Interviewer: A phenylalanine sits between two histidines on this target, a Cro/C1-type helix-turn-helix DNA-binding domain protein from Filimonas. Our binder is a 94-residue minibinder.

The target sequence is MSAGKAKADRGGRNRQKLSYLKAEFEAERITSWNQVFAFYAVSTIAVDLGIHFHTFQKKVKNNRLFTLDELIRFAENINVDHRIIISFATDQVGVKRKEL

The starting binder is MSKLEEAADYIEKNGSNLETMDLFDEAAKSVESEEELVKAMARIAAAEDDYDPETVALMVADVRLYIAGLDPDEKEDKAKEIRERAKKILEELQ

Backbone model:
Amino acid sequence: MSAGKAKADRGGRNRQKLSYLKAEFEAERITSWNQVFAFYAVSTIAVDLGIHFHTFQKKVKNNRLFTLDELIRFAENINVDHRIIISFATDQVGVKRKEL
Amino acid sequence: MSKLEEAADYIEKNGSNLETMDLFDEAAKSVESEEELVKAMARIAAAEDDYDPETVALMVADVRLYIAGLDPDEKEDKAKEIRERAKKILEELQ
């Protein structure tokens, strides 16, 4: 009820940390989910994506399980081009990319 | 110090990530008090500078159902009950 509105004012999604995360993704310096969690708490991401924490954990351990919608929404949450996030996720599973 | 308090101490020092949250889940299996679980989760959220009572309550319910072998998607009414109790506990801690 009231807690949801208050969190935007009290350090919920730390907007400064998320802007740093965006910059790191755009600079191609993020290569693991644990690096993401330094800026954007693992539990908060799960809540923002609308999935239960342990479901999120499974998907982080096997990025093949993420839906496209979840990856796009993650990109929207940190204001990054979704193609950067999709590439990051596929890199985690060791899928070899062919040049286009 | 309980296993849960030890896990929370470790996470405060090392950060919340997949490995440290797995440790929390294991420690939570031995906890008998929902208040203890709520306190530990609140400490972790505060240490991450991302404290939000709603998020803490969501995580508590998810952990409780997980260690009970229940799917939170199939047990939404139980999850809601746990979240409401967790929020009341958090209010009392303020």

How do they meet?

Designer: That phenylalanine is the target's Phe53, which binder Met21, Met59 and Asp62 rest against. Beside it, target His52 and His54 hydrogen-bond to binder Asp73 and Asp25, respectively. All the structures and binding changes we discuss come from a computer model, and none is measured.

Interviewer: What is your best estimate for the binder edits Asp25→Gly/Asp50→Thr: do they strengthen, weaken or preserve binding?

Designer: They weaken it greatly, by this estimate. Asp25, in the second helix, bonds to target His54, and loop residue Asp50 to target Thr44. The variant has no reliable placement, and either edit could be responsible.

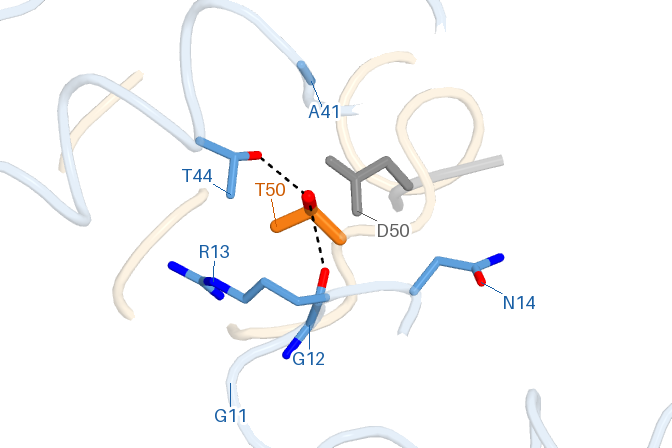
Asp50→Thr near target Gly12, Arg13 and Thr44, with the old side chain gray, the new one orange and target residues blue. The close-ups each come from a single predicted structure, whose polar contacts are dashed; the text counts only contacts that most of the models share.

Interviewer: Does Val63→Ala/Asp73→Tyr favour binding or disfavour it?

Designer: The prediction disfavours it. Val63 only grazes target His54, while Asp73 bonds to target His52 from a loop. Losing that carboxylate may matter, but the model cannot place this variant with confidence.

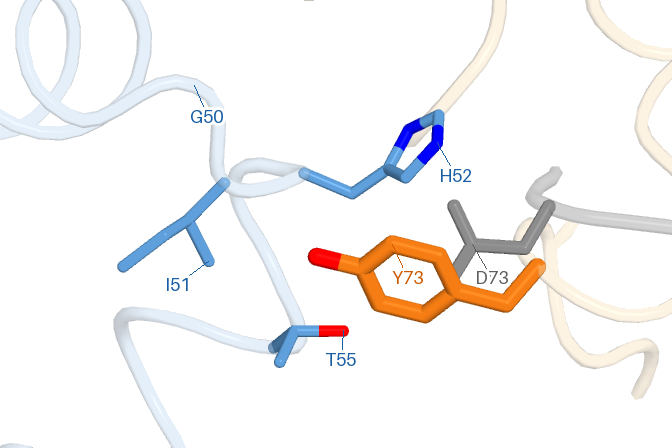
Asp73→Tyr beside target Ile51, His52 and Thr55.

Interviewer: Is the Met21→Trp/Glu48→Asp variant predicted to bind more strongly?

Designer: Yes, much more strongly, and it becomes the current lead. The broad tryptophan ring keeps methionine's contact with target Phe53 and also reaches Ser43. Glu48 hardly met the target, whereas Asp48 makes a backbone-to-backbone hydrogen bond with its Gly12. Binder Asp22 loses a salt bridge to target Lys61, which binder Leu18 now leans on. Either edit, or both, could explain the gain.

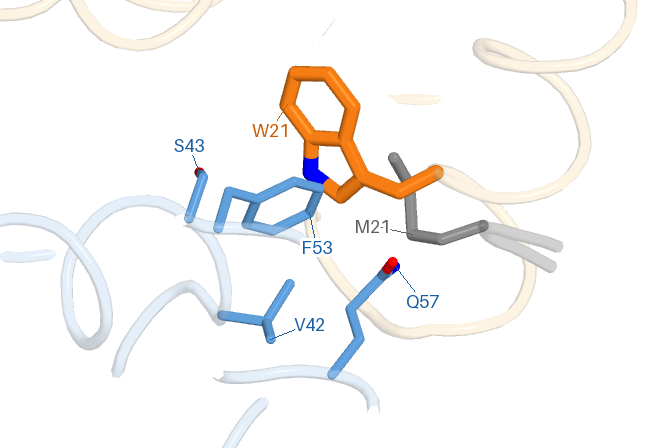
Met21→Trp among target Val42, Ser43, Phe53 and Gln57.

Interviewer: What do you estimate Asp48→Glu/Val63→Pro does to the current lead's binding?

Designer: It weakens it sharply, by this estimate, leaving no dependable pose. Glutamate lengthens the residue bonded to target Gly12. Proline, lacking a backbone NH, may disrupt the fourth helix, so this round cannot judge the reversal at 48 alone.

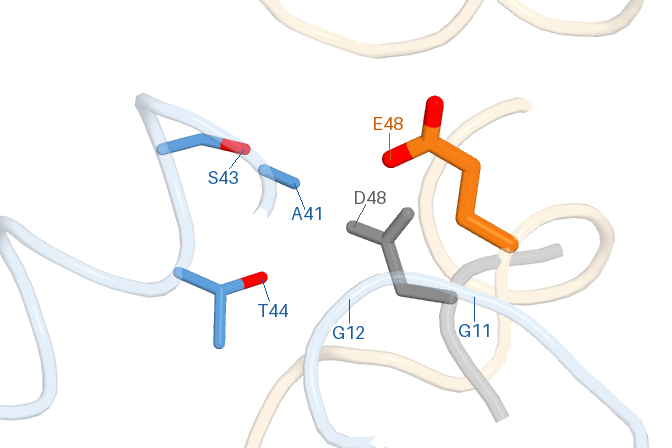
Asp48→Glu near target Gly12, Ser43 and Thr44, with the variant laid onto the earlier pose.

Interviewer: Is Asp49→Glu/Met59→Lys favourable or unfavourable?

Designer: Unfavourable, the model says. Either acid at loop position 49 only brushes the target. In the fourth helix, Lys59 gains hydrogen bonds to target Ser43 and Thr44 and touches Val47, but gives up methionine's contact with Phe53. Those bonds may not repay the cost of partly burying a charge.

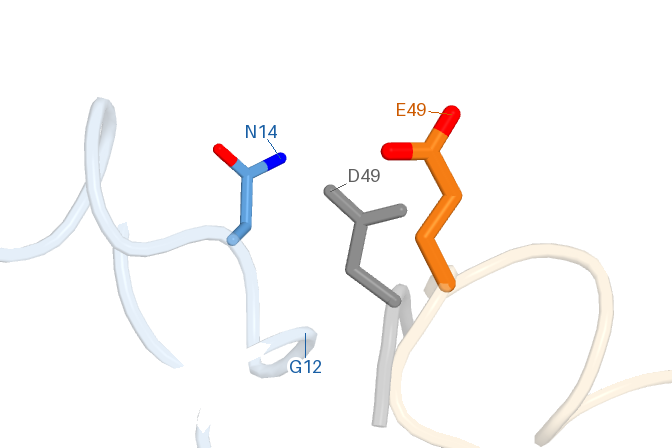
Asp49→Glu near target Gly12 and Asn14, with the old binder laid onto the new pose.

Interviewer: Is Ser16→Trp predicted to bind more strongly?

Designer: No, it appears to bind more weakly. From its loop, Ser16 touches target Ala41, pairs backbones with Val42 and hydrogen-bonds to Ser43. Tryptophan merely lies against Val42, and binder Asp62 loses its contact with target His52. A small hydroxyl side chain seems to fit better here.

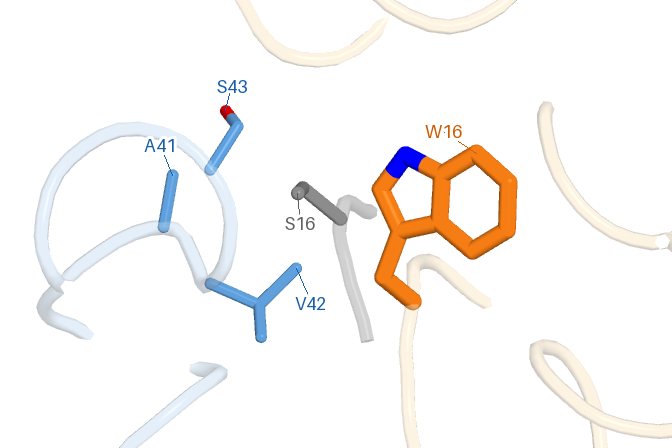
Ser16→Trp beside target Ala41, Val42 and Ser43.

Interviewer: Would you estimate that Asp49→Phe strengthens, weakens or preserves binding?

Designer: Strengthens, by this estimate, so Phe49 joins the current lead. The aspartate skimmed target Arg10, Gly11 and Asn14, while the ring settles on Thr44. Covering threonine's partly nonpolar surface probably outweighs binder Met59 slipping off target Ser43.

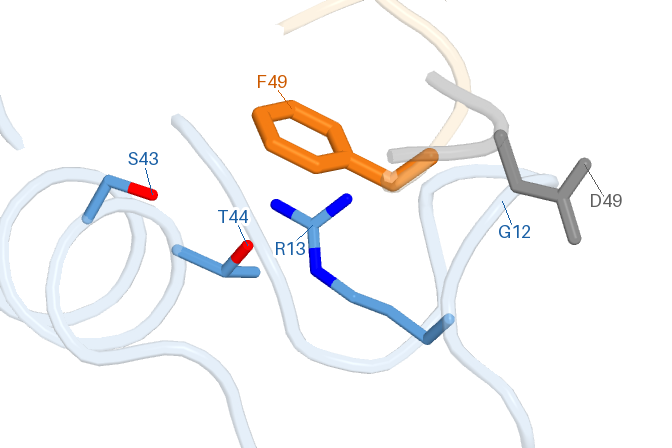
Asp49→Phe near target Arg13, Ser43 and Thr44, with the old binder laid onto the new pose.

Interviewer: Does Asp25→Gly/Asp48→Ala favour binding?

Designer: It strongly disfavours it in the model, with no trustworthy pose. Asp48 only lightly touches the target in the current lead. Glycine again removes the side chain bonded to target His54 and may loosen the helix, making it a suspect, though never tested alone.

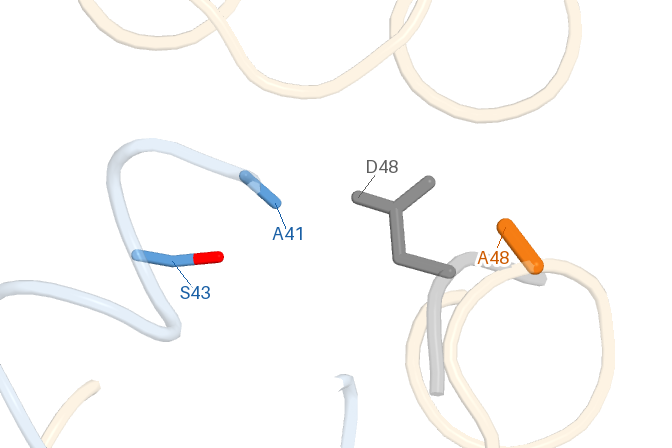
Asp48→Ala beside target Ala41 and Ser43.

Interviewer: Is stronger binding predicted for Ser16→Met/Trp21→Thr?

Designer: No, it appears far weaker, and its placement is uncertain. Methionine lacks serine's hydroxyl for target Ser43, and threonine is probably too short to span Ser43 and Phe53 as tryptophan does.

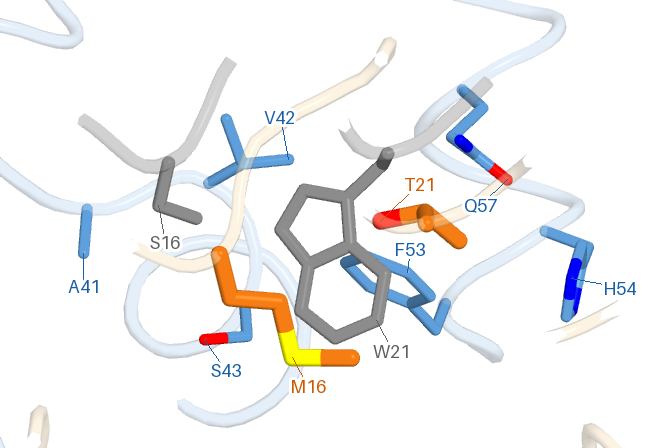
Ser16→Met/Trp21→Thr near target Val42, Ser43 and Phe53.

Interviewer: What is your estimate for Ala46→Lys/Asp50→Gly?

Designer: It strengthens binding, by this estimate, and both edits enter the current lead. Position 46, in the third helix, has no lasting target contact either way, and Gly50 gives up aspartate's hold on target Gly11 and Gly12. Yet binder Asp48 gains a bond to target Ser43, and binder Phe49 spreads onto target Ser43 and Val47. Glycine may let the loop settle, though Lys46 could contribute.

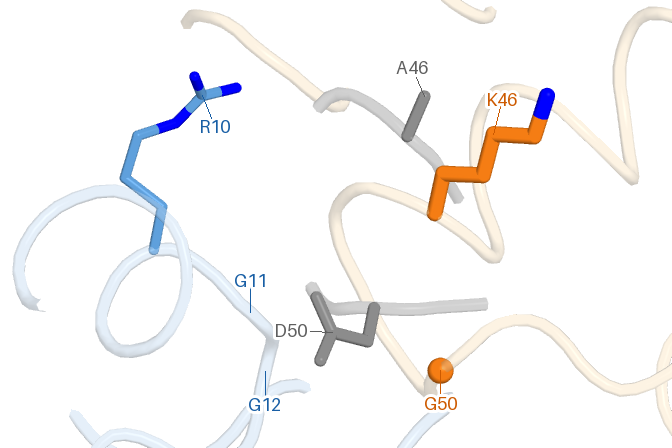
Ala46→Lys/Asp50→Gly with target Arg10, Gly11 and Gly12.

Interviewer: Does Asp48→Leu/Thr55→Met favour or disfavour binding?

Designer: The prediction heavily disfavours it and offers no convincing pose. Asp48 now bonds to target Ser43 and Thr44, which leucine's side chain cannot do. Methionine may also crowd the spot where Thr55, in the fourth helix, meets target Val47.

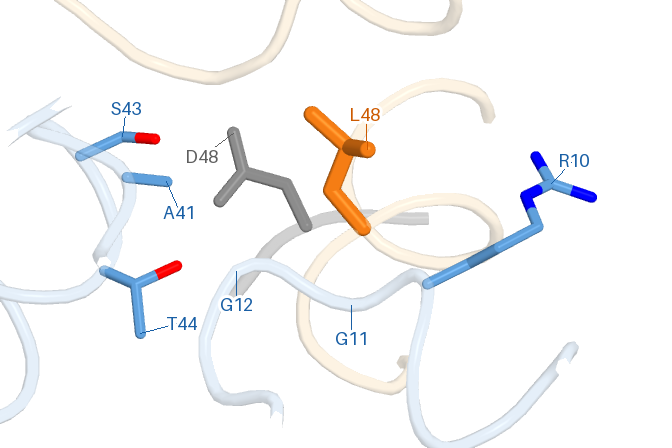
Asp48→Leu near target Gly12, Ser43 and Thr44, with the variant laid onto the earlier pose.

Interviewer: Is Leu18→Gln/Phe49→Trp expected to bind more strongly?

Designer: No, much more weakly. Leu18, in the second helix, lies against target Phe37, Gln57 and Lys61. Glutamine keeps Phe37, reaches Val60 and bonds to Gln57's backbone, but leaves Lys61. Trp49 stays on target Ser43 and Thr44, yet loses Val47 and the backbone bonds to Arg13 and Thr44. The larger ring may displace the loop.

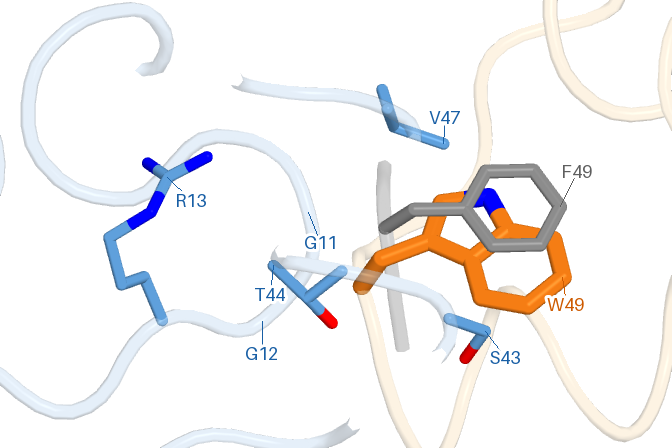
Phe49→Trp among target Arg13, Ser43, Thr44 and Val47.

Interviewer: Do you estimate that Thr55→Phe/Asp62→Met strengthens, weakens or preserves binding?

Designer: Weakens it greatly, by this estimate, and no pose is credible. Asp62, in the fourth helix, nestles against target His52 and Phe53 and bonds to the latter's backbone. Methionine is poorly suited to that bond, and Phe55 may be too bulky beside target Val47.

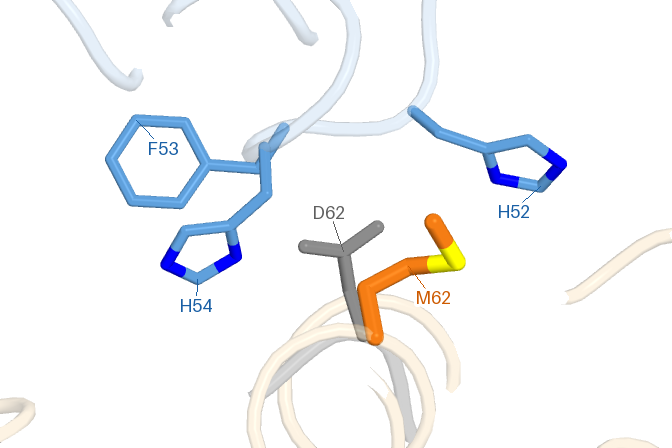
Asp62→Met beside target His52, Phe53 and His54, with the variant laid onto the earlier pose.

Interviewer: Is Trp21→His/Phe49→Ala favoured or disfavoured?

Designer: Strongly disfavoured, in the prediction. Histidine keeps target Phe53 but loses tryptophan's reach to Val42 and Ser43. Alanine abandons target Ser43, Thr44 and Val47, and binder Ser16 loses its hold too. The two large rings seem to help seat their neighbours.

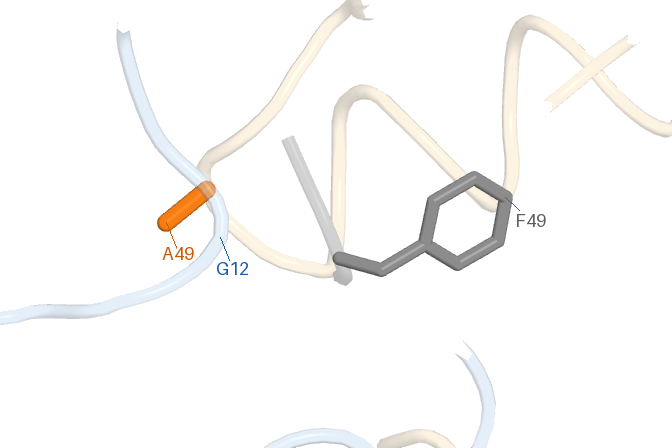
Phe49→Ala near target Gly12, with the old binder laid onto the new pose.

Interviewer: Is Asp48→Leu/Met59→Gln predicted to bind more strongly?

Designer: No, it appears far weaker. Leu48 retains the backbone bond to target Gly12 but loses the bonds to Ser43 and Thr44. Gln59 stays on target Phe53 and adds bonds to the backbone there and at Ile51. The missing carboxylate is a plausible cause, but glutamine's part is unresolved.

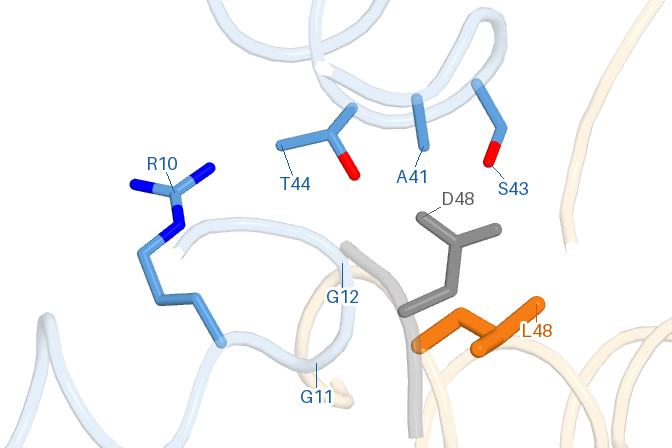
Asp48→Leu beside target Gly12, Ser43 and Thr44.

Interviewer: What is your best estimate for Ser16→His?

Designer: It weakens binding greatly, by this estimate. Histidine preserves the contact with target Ala41 and the backbone pairing with Val42, losing just the hydrogen bond to Ser43. That suggests serine's precisely placed hydroxyl matters, and polarity alone is not enough.

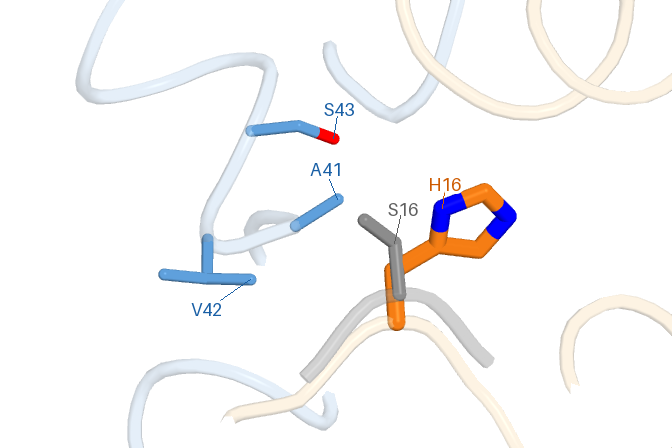
Ser16→His next to target Ala41, Val42 and Ser43.

Interviewer: Does Ser16→Met on its own favour binding?

Designer: The model strongly disfavours it. Methionine touches target Val42 but forfeits both of serine's hydrogen bonds. Binder Asn17 leaves target Phe37, while binder Leu18 and Glu19 bond to target Asn34, so the extra bulk seems to push this stretch out of position.

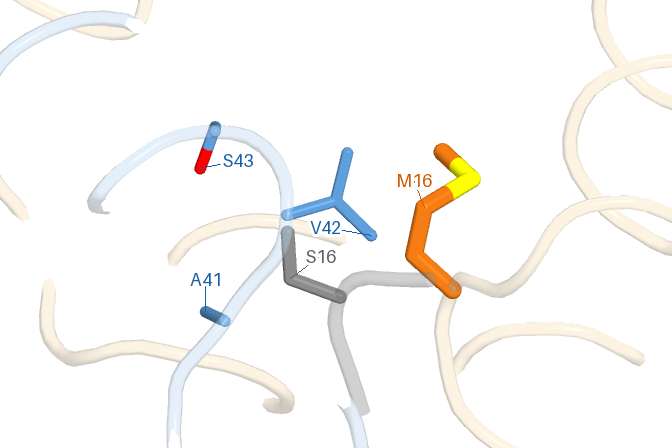
Ser16→Met alongside target Ala41, Val42 and Ser43.

Interviewer: Is Ser16→Ile/Phe49→Asp predicted to bind more strongly?

Designer: No, it appears much weaker. Isoleucine likewise trades serine's bonds for contact with target Val42, and binder Asn17 and Leu18 both leave target Phe37. Asp49 only skims the target's Arg10 to Gly12 loop, giving up the ring's hold on Ser43, Thr44 and Val47.

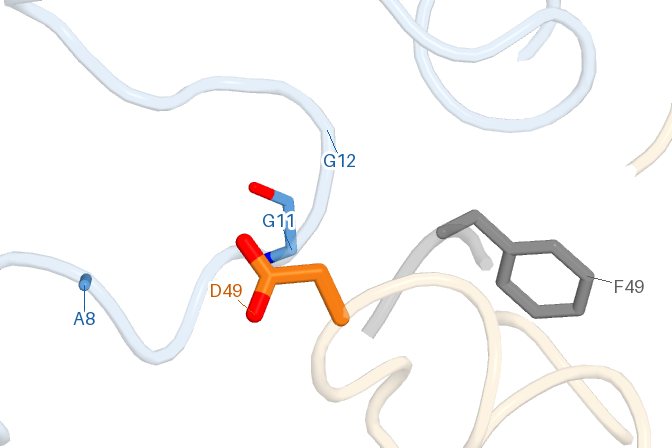
Phe49→Asp near target Ala8, Gly11 and Gly12, with the old binder laid onto the new pose.

Interviewer: Which design comes out best overall?

Designer: The one carrying Met21→Trp/Ala46→Lys/Glu48→Asp/Asp49→Phe/Asp50→Gly. It is predicted to bind far better than the start, with a confidently modelled interface.

Its sequence is MSKLEEAADYIEKNGSNLETWDLFDEAAKSVESEEELVKAMARIAKADFGYDPETVALMVADVRLYIAGLDPDEKEDKAKEIRERAKKILEELQ

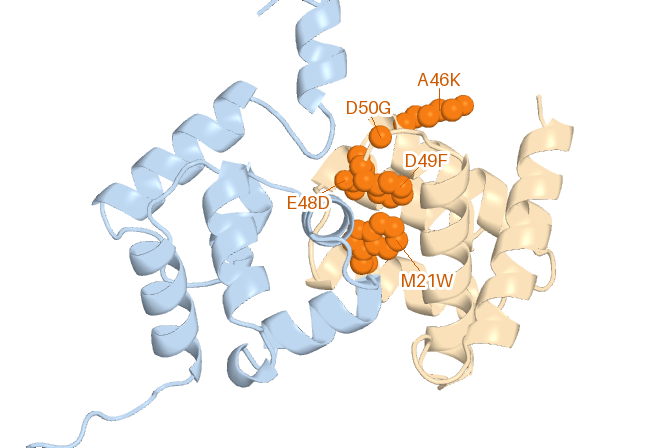
The whole final complex, with the target pale blue, the binder pale orange and side chains that differ from the start as orange spheres.

Interviewer: So what does this target want from a binder?

Designer: The predictions favour two aromatic rings: Trp21 across target Val42, Ser43 and Phe53, and Phe49 across target Ser43, Thr44 and Val47. They also favour short hydrogen-bonding side chains, with Ser16 reaching target Ser43 and Asp48 reaching target Ser43 and Thr44, perhaps helped by a flexible Gly50.

Around these, the best design keeps nonpolar Leu18 on target Phe37, Met59 on target Phe53 and compact Thr55 on target Val47. Binder Asp25, Asp62 and Asp73 engage the target's His52 to His54 stretch.

The clearest thing to avoid is a larger residue at 16. Smaller residues at 21, replacements for Phe49, loss of those aspartates and proline in the fourth helix also look unfavourable, though that evidence comes mostly from paired edits.